Editing a minibinder against NusB

The target was the transcription antitermination protein NusB from Corynebacterium: MPDHKRHGARYRARRRAVDILFEAETRDIDPVAIVEDRVELARNPNNAVAPVAQYTRDIISGAAERLDDLDDQIERFLDRDWELYRLPAVDRQILRVATWEILFNDEVDAAIAIANALEMATEYSGNQAPPYIHAMLDGIVQANSPDAPGDAVEESDQS

The starting design was a 93-residue minibinder: MVLSIEDIKKFFRIFVDFFEKAIKGGEKFSPAEIDELLEYVKKFSDDPEDVAILQRFLSGGEPFEAAHYIAILFERSDVGFLLYLIRELAERQ

Predicted starting complex, target first:
């Protein structure tokens, strides 16, 4: 049964991108190869594989191309004693999708990217995920806005 | 290896119990409980890597990652909906 909250097509496409990135990291395979496999499998309805939305493909291509840039931005806003790979794996992928939208998709407002990331965190993660994902994405938006006060890393901000 | 609906029901009942314990109390499944769950995974997947990945998440107390990976195994299906169902079943206890 579909969720009565009625997630739009772009939210579902973001969710599918998180799933693909999670699988890619967990199995140590190229996320673009996962997309290609799922597109081929979806051609046969007996496989019970949902078609891959174009926006999912756009996110995966973009994130794969820019992964180092995305991870660098996310790491700027981790607590000093934390490393990216100590985050829960699902949370890491939510951050990557949202950061790609904030930095590299000018068709999506940063507020929309953040709202969708928080909804996915509520759906996929523990109670602690939405607050810290929100703070990190706010930091990324602030540091990369046209009127940013500078490009210094705000590592010393108190939580 | 063809899975019965009863095997699927048993698997999800066991996993829901695991998920509830992990969420509510921080409890971990015993090695015996993990082994039982993984024997059902072997009925769902011919790939020994799937068993190894789930064993890692279950032993490490990572219930959301385990649930997410189980959704991948059952399907390539809408992962968000499956995770919703697993959470709903856990909360009905």
């Amino acid at each position: 049964m579909p969720d009565h909250k009625r997630h739009g097509a772009r939210y579902r496409a973001r969710r599918r991108a998180v799933d693909i990135l999670f699988e890619a990291e967990t199995r140590d395979i190229d996320p673009v190869a996962i997309v290609e496999d799922r597109v081929e499998l979806a051609r046969n309805p007996n496989n019970a594989v949902a078609p891959v939305a174009q926006y999912t493909r756009d996110i995966i291509s973009g994130a794969a191309e820019r992964l180092d840039d995305l991870d660098d931005q996310i790491e700027r806003f981790l607590d000093r004693d934390w490393e990216l790979y100590r985050l829960p794996a699902v949370d890491r992928q939510i951050l990557r999708v949202a950061t790609w939208e904030i930095l590299f998709n000018d068709e999506v407002d940063a507020a929309i990217a953040i709202a969708n990331a928080l909804e996915m965190a509520t759906e996929y993660s523990g109670n602690q995920a939405p607050p810290y994902i929100h703070a990190m994405l706010d930091g990324i938006v602030q540091a990369n806005s046209p009127d940013a006060p500078g490009d210094a890393v705000e590592e010393s901000d108190q939580s | 290896m063809v899975l019965s609906i009863e095997d699927i029901k048993k698997f999800f009942r066991i996993f829901v119990d695991f998920f509830e314990k992990a969420i509510k109390g921080g409890e971990k499944f015993s090695p015996a409980e993990i082994d039982e769950l993984l024997e059902y995974v072997k009925k769902f997947s011919d790939d020994p890597e799937d068993v190894a990945i789930l064993q890692r998440f279950l032993s490490g107390g990572e219930p959301f990652e385990a649930a997410h990976y189980i959704a991948i195994l059952f399907e390539r299906s809408d992962v968000g909906f499956l995770l919703y169902l697993i959470r709903e079943l856990a909360e009905r206890q």

The site was a largely helical face of NusB, with F22, T26, V90 and Y124 offering nonpolar surface among charged residues such as D19, E23, R27 and R38. The binder approached it mainly with helices 3 and 4. Every structure and binding effect described here was predicted by computer, and none was measured.

1. The first variant combined R76N and Y84E. Binder R76 lay against target R38, close to its like charge, while Y84 had no consistent partner on NusB. The pair ranked lower than the start. The model could not place the binder with confidence, so the contacts offered no explanation, and neither edit could be singled out.

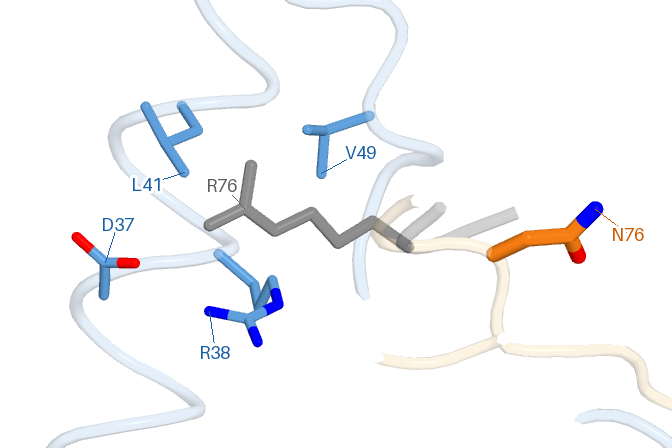
R76N near target D37, R38, L41 and V49, with the old side chain gray, the new one orange and target residues blue. The close-ups each come from a single predicted structure, whose polar contacts are dashed; the discussion ignores those that don't recur across predictions.

2. L85Q changed a leucine in binder helix 5 that made no regular contact with the target. Computed binding went down, and again no reliable pose emerged. The leucine may have supported the binder's own fold, a job a polar amide would do poorly.

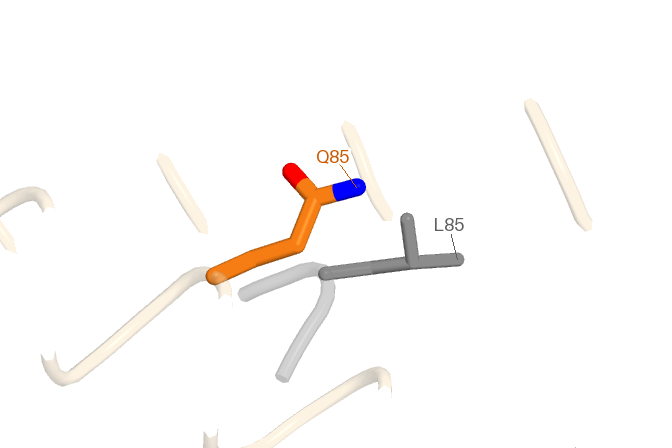
L85Q, with no target residue near enough to draw.

3. I23R put arginine in binder helix 1, where the isoleucine had no lasting hold on NusB. This variant ranked far higher and became the running best. The arginine hydrogen-bonded to the backbone of target T122 and S125, and to N127. A helix ends there, and its exposed carbonyls probably welcomed a long hydrogen-bond donor. The pose also shifted, bringing binder R87 against target R12 and loosening some helix 4 packing, so the gain may not have been purely local.

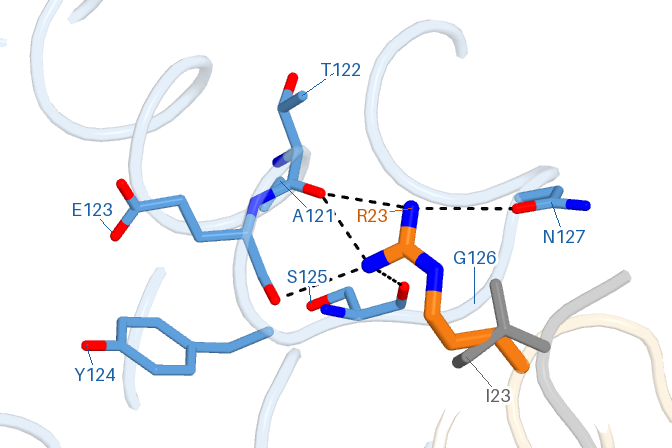
I23R beside target residues A121 through N127, with the old binder superposed on the new pose.

4. Next came A71H, at a helix 4 alanine with no steady contact across the interface. Computed binding went up, and the edit was kept. The histidine hydrogen-bonded to target D19, apparently reaching a carboxylate that alanine could not. An unfavorable approach of binder E75 to the same aspartate also disappeared.

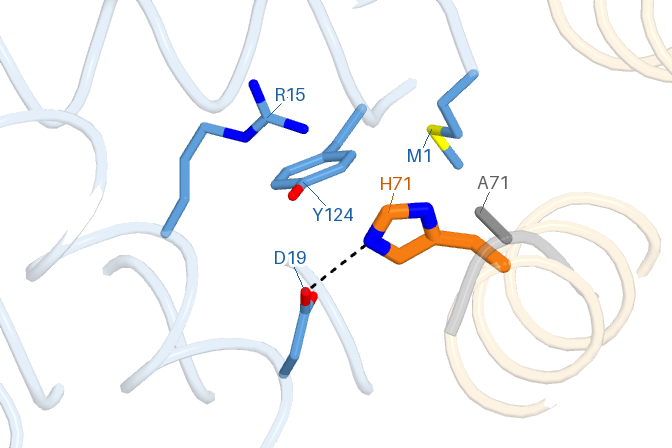
A71H with target M1, R15, D19 and Y124.

5. E65Y replaced a helix 4 glutamate that rested on target F22 and P88 and hydrogen-bonded to the backbone of A89. By the model, the result was much less likely to bind, and its placement was uncertain. A bulky ring was presumably a poor substitute for a carboxylate held against the target's backbone.

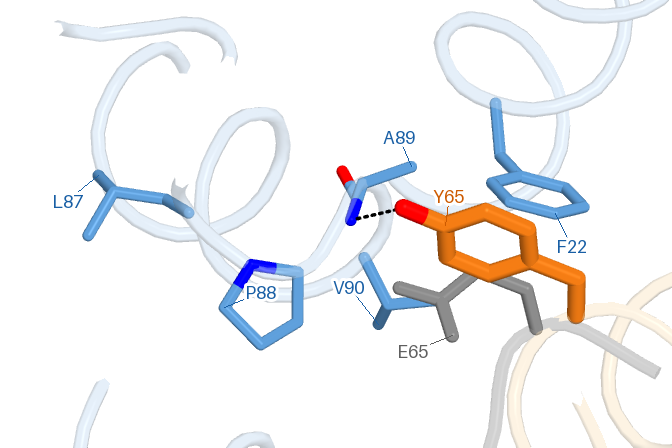
E65Y with target F22, L87, P88, A89 and V90.

6. R23Q and F81H were tried together. Binder R23 had been bonding to target T122, S125 and N127, and F81, in helix 5, lay on the target's A48–V49–A50 loop. Computed binding fell sharply. Of those partners, glutamine kept only T122 and histidine only A48; the salt bridge from binder D50 to target R27 went too. A smaller, polar ring plausibly suited the nonpolar loop badly, though the pairing left the blame unassigned.

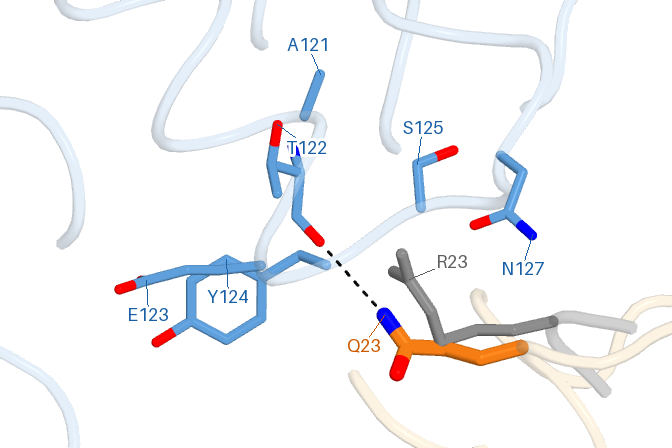
R23Q among target A121, T122, E123, Y124, S125 and N127.

7. This variant carried F64R and R92K. Binder F64, in helix 4, leaned on target S125 and G126, whereas R92 had no settled contact. It ranked higher, and both edits joined the running best. R64 now packed against target P88, K92 remained unengaged, and binder R23 gave up its bonds to target S125 and N127. A flexible polar side chain may have suited this edge better than a phenyl ring, but F64R was never tested alone.

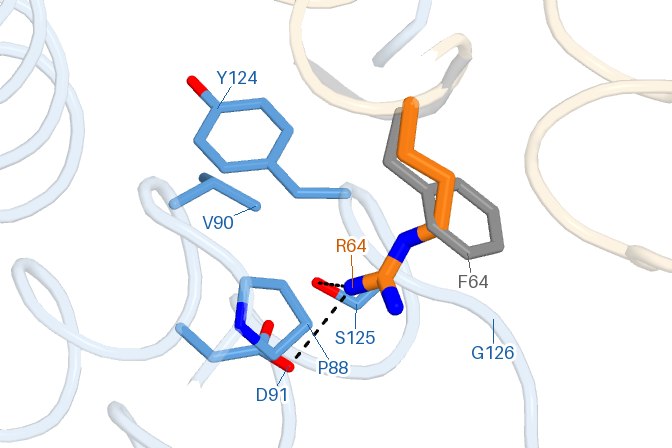
F64R with target P88, V90, D91, Y124, S125 and G126.

8. E65D shortened the binder acid that touched target F22, P88 and the A89 backbone. Computed binding was essentially unchanged, so the glutamate stayed. Aspartate preserved those contacts and also hydrogen-bonded to the backbone of target V90. These residues begin a helix, where free amide groups favor an acid, which suggested that the carboxylate mattered more than its reach.

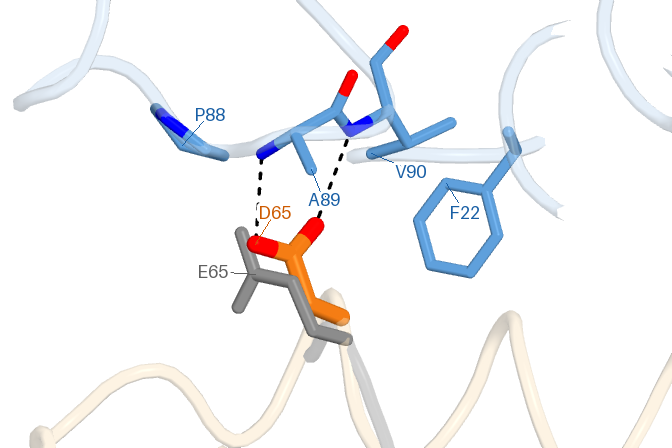
E65D beside target F22, P88, A89 and V90.

9. E49L and F81A changed a helix 3 glutamate salt-bridged to target R27 and the phenylalanine covering target A48, V49 and A50. The variant ranked far lower than the running best. Leucine only grazed R27, and alanine reached just A48. Losing the charge pair, the nonpolar cover or both could have caused the drop.

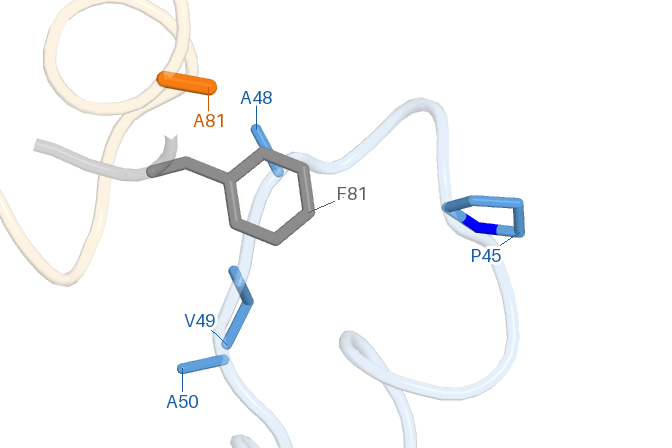
F81A facing target P45, A48, V49 and A50.

10. D50S and E65R altered binder D50, another salt-bridge partner of target R27, and E65, seated by target F22, P88 and A89. Computed binding dropped steeply, and the model settled on no trustworthy arrangement. Serine could not supply the lost charge, and arginine would be ill matched to backbone amides; either might have been responsible.

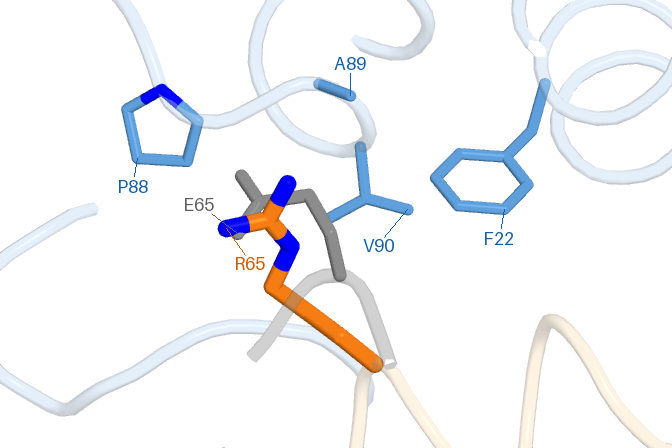
E65R with target F22, P88, A89 and V90.

11. E49N was then paired with F81A, again changing the binder's salt bridge to target R27 and its ring on the A48–A50 loop. The model judged this variant much less likely to bind. Asparagine found no stable partner, and alanine scarcely brushed target A48. Polar and nonpolar replacements for E49 had thus fared alike, but since both came with F81A, the acid's own contribution stayed unknown.

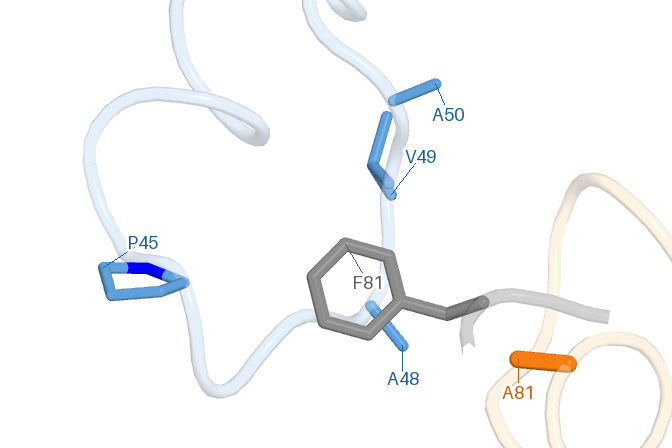
F81A near target P45, A48, V49 and A50.

12. R87Y exchanged a helix 5 arginine that packed against target R12 despite their shared charge. Computed binding went down. Tyrosine made no sustained contact, and binder H71 lost a hydrogen bond it had been making to target Y124. Arginines can stack on one another, and that packing may have been worth more than the repulsion cost.

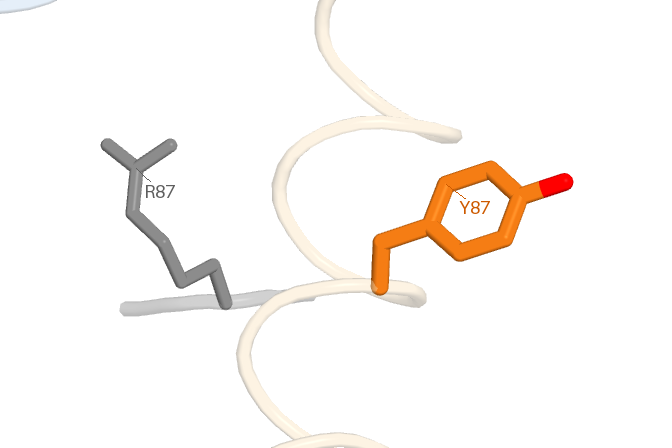
R87Y, with the old binder overlaid on the new pose and no target residue close enough to show.

13. D47Y and R64Q came together. Binder D47, in a loop, formed a salt bridge with target R27, and R64 lay against target P88. This combination ranked lower. Tyrosine still touched R27 but without the charge pairing, glutamine only skimmed target S125, and binder F57 came off target F22. The loss could have arisen at either edited position.

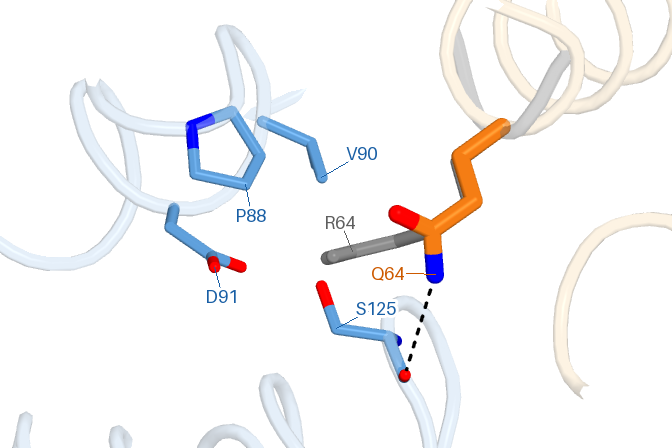
R64Q with target P88, V90, D91 and S125.

14. R23Q was tried alone, at a stage when the binder's arginine hydrogen-bonded only to the backbone of target T122. The variant ranked about level, and arginine was retained. Glutamine bonded to the backbone of target E123 and lay against S125 and G126, so a neutral donor seemed sufficient. That pointed toward F81H as the trouble in variant 6, although the surrounding design had since changed.

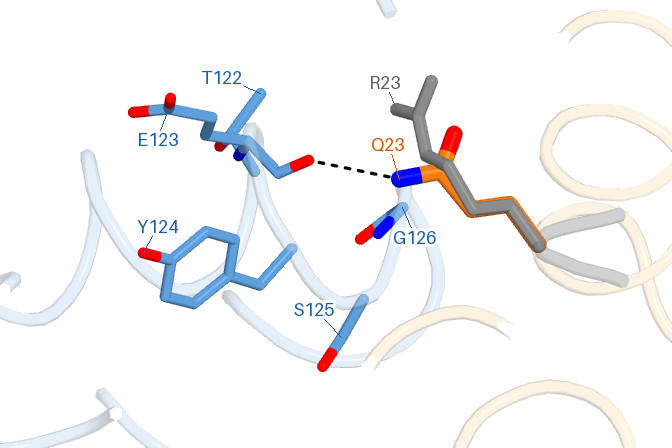
R23Q alongside target T122, E123, Y124, S125 and G126.

15. F15M replaced a helix 1 phenylalanine that touched the target's N-terminal M1. Computed binding went down a long way. That contact vanished, the pose moved, and binder H71 let go of target Y124, while binder E75 picked up a salt bridge to target R16. So large an effect from a peripheral contact suggested that the ring also helped hold the binder's helices in position.

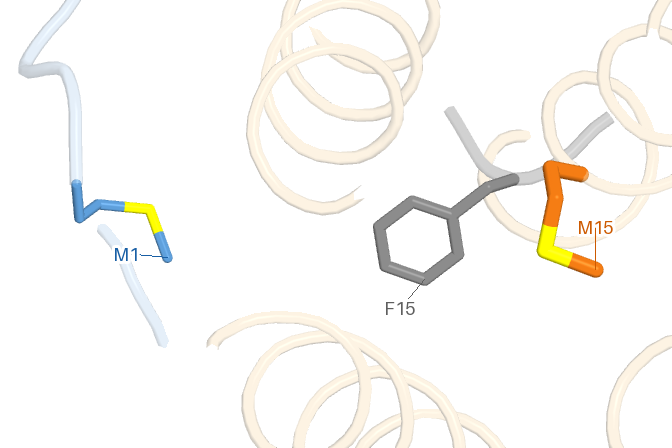
F15M next to target M1.

16. F15V and F81W changed the binder rings that met target M1 and the A48–A50 loop, respectively. By the model, binding became far less likely. Neither new side chain held on to NusB, and binder H71 again lost target Y124, as I72 did D19. Tryptophan may have been too large for the loop, but the resemblance to F15M meant that losing F15 could have been enough.

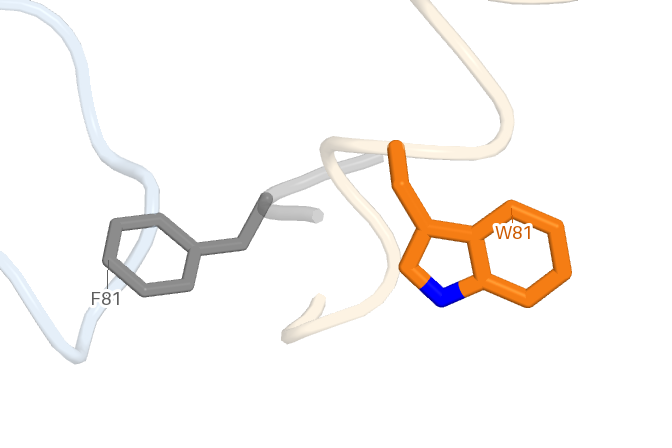
F81W, with the old binder superposed on the new pose and no target residue within drawing range.

17. R76N was combined with F81Y. Binder R76 now formed a salt bridge with target E23 but sat near the positive R27 and R38, while F81 covered target A48, V49 and A50. Computed binding went up, and both edits were carried forward. Asparagine made only glancing contact with E23 and R38, and tyrosine kept the full packing on the loop. Relief of repulsion with the ring preserved was a plausible reason, though neither edit was isolated. The result also cast suspicion on Y84E in variant 1, allowing for the different background.

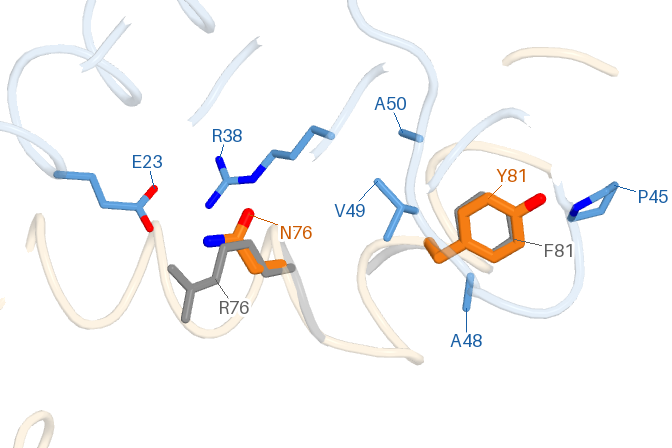
F81Y and R76N with target E23, R38, P45, A48, V49 and A50.

That variant was the best overall. It carried I23R, F64R, A71H, R76N, F81Y and R92K, ranked far higher than the start, and had a confidently predicted interface.

Its sequence was: MVLSIEDIKKFFRIFVDFFEKARKGGEKFSPAEIDELLEYVKKFSDDPEDVAILQRFLSGGEPREAAHYIHILFENSDVGYLLYLIRELAEKQ

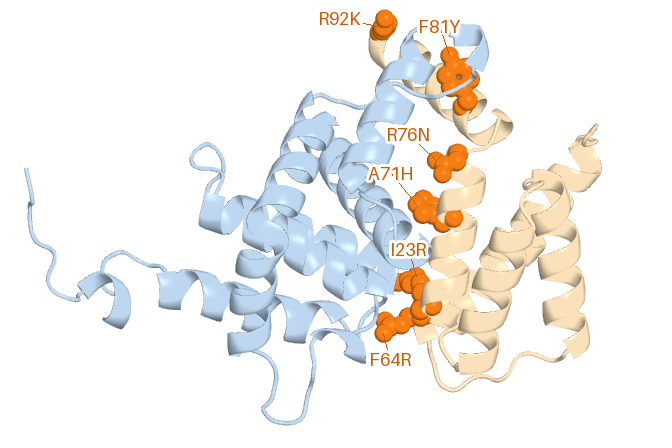
The final complex, with the target pale blue, the binder pale orange and side chains differing from the start as orange spheres.

The predictions favored a binder that covered target F22 and T26 with nonpolar and aromatic side chains, here I53, F57, H68, Y69 and I72, and met target R27 with the acids D47, E49 and D50. Those packing residues were never edited and the acids changed only in paired edits, so their individual worth remained uncertain. The clearest preferences were for a long hydrogen-bond donor, arginine or glutamine, at binder position 23 near the target's T122–S125 backbone; histidine at 71, facing target D19 and Y124; and glutamate or aspartate at 65, against the target's A89 backbone. Paired edits also supported phenylalanine or tyrosine at binder position 81 on the target's A48–A50 loop, arginine at 64 by target P88, and neutral asparagine at 76 near target R38.

The model disfavored replacing binder F15, L85 or R87, however peripheral or awkward their contacts looked. It also ranked lower every variant that put a large non-acidic residue at 65, removed an acid facing target R27, or placed alanine, histidine or tryptophan at 81.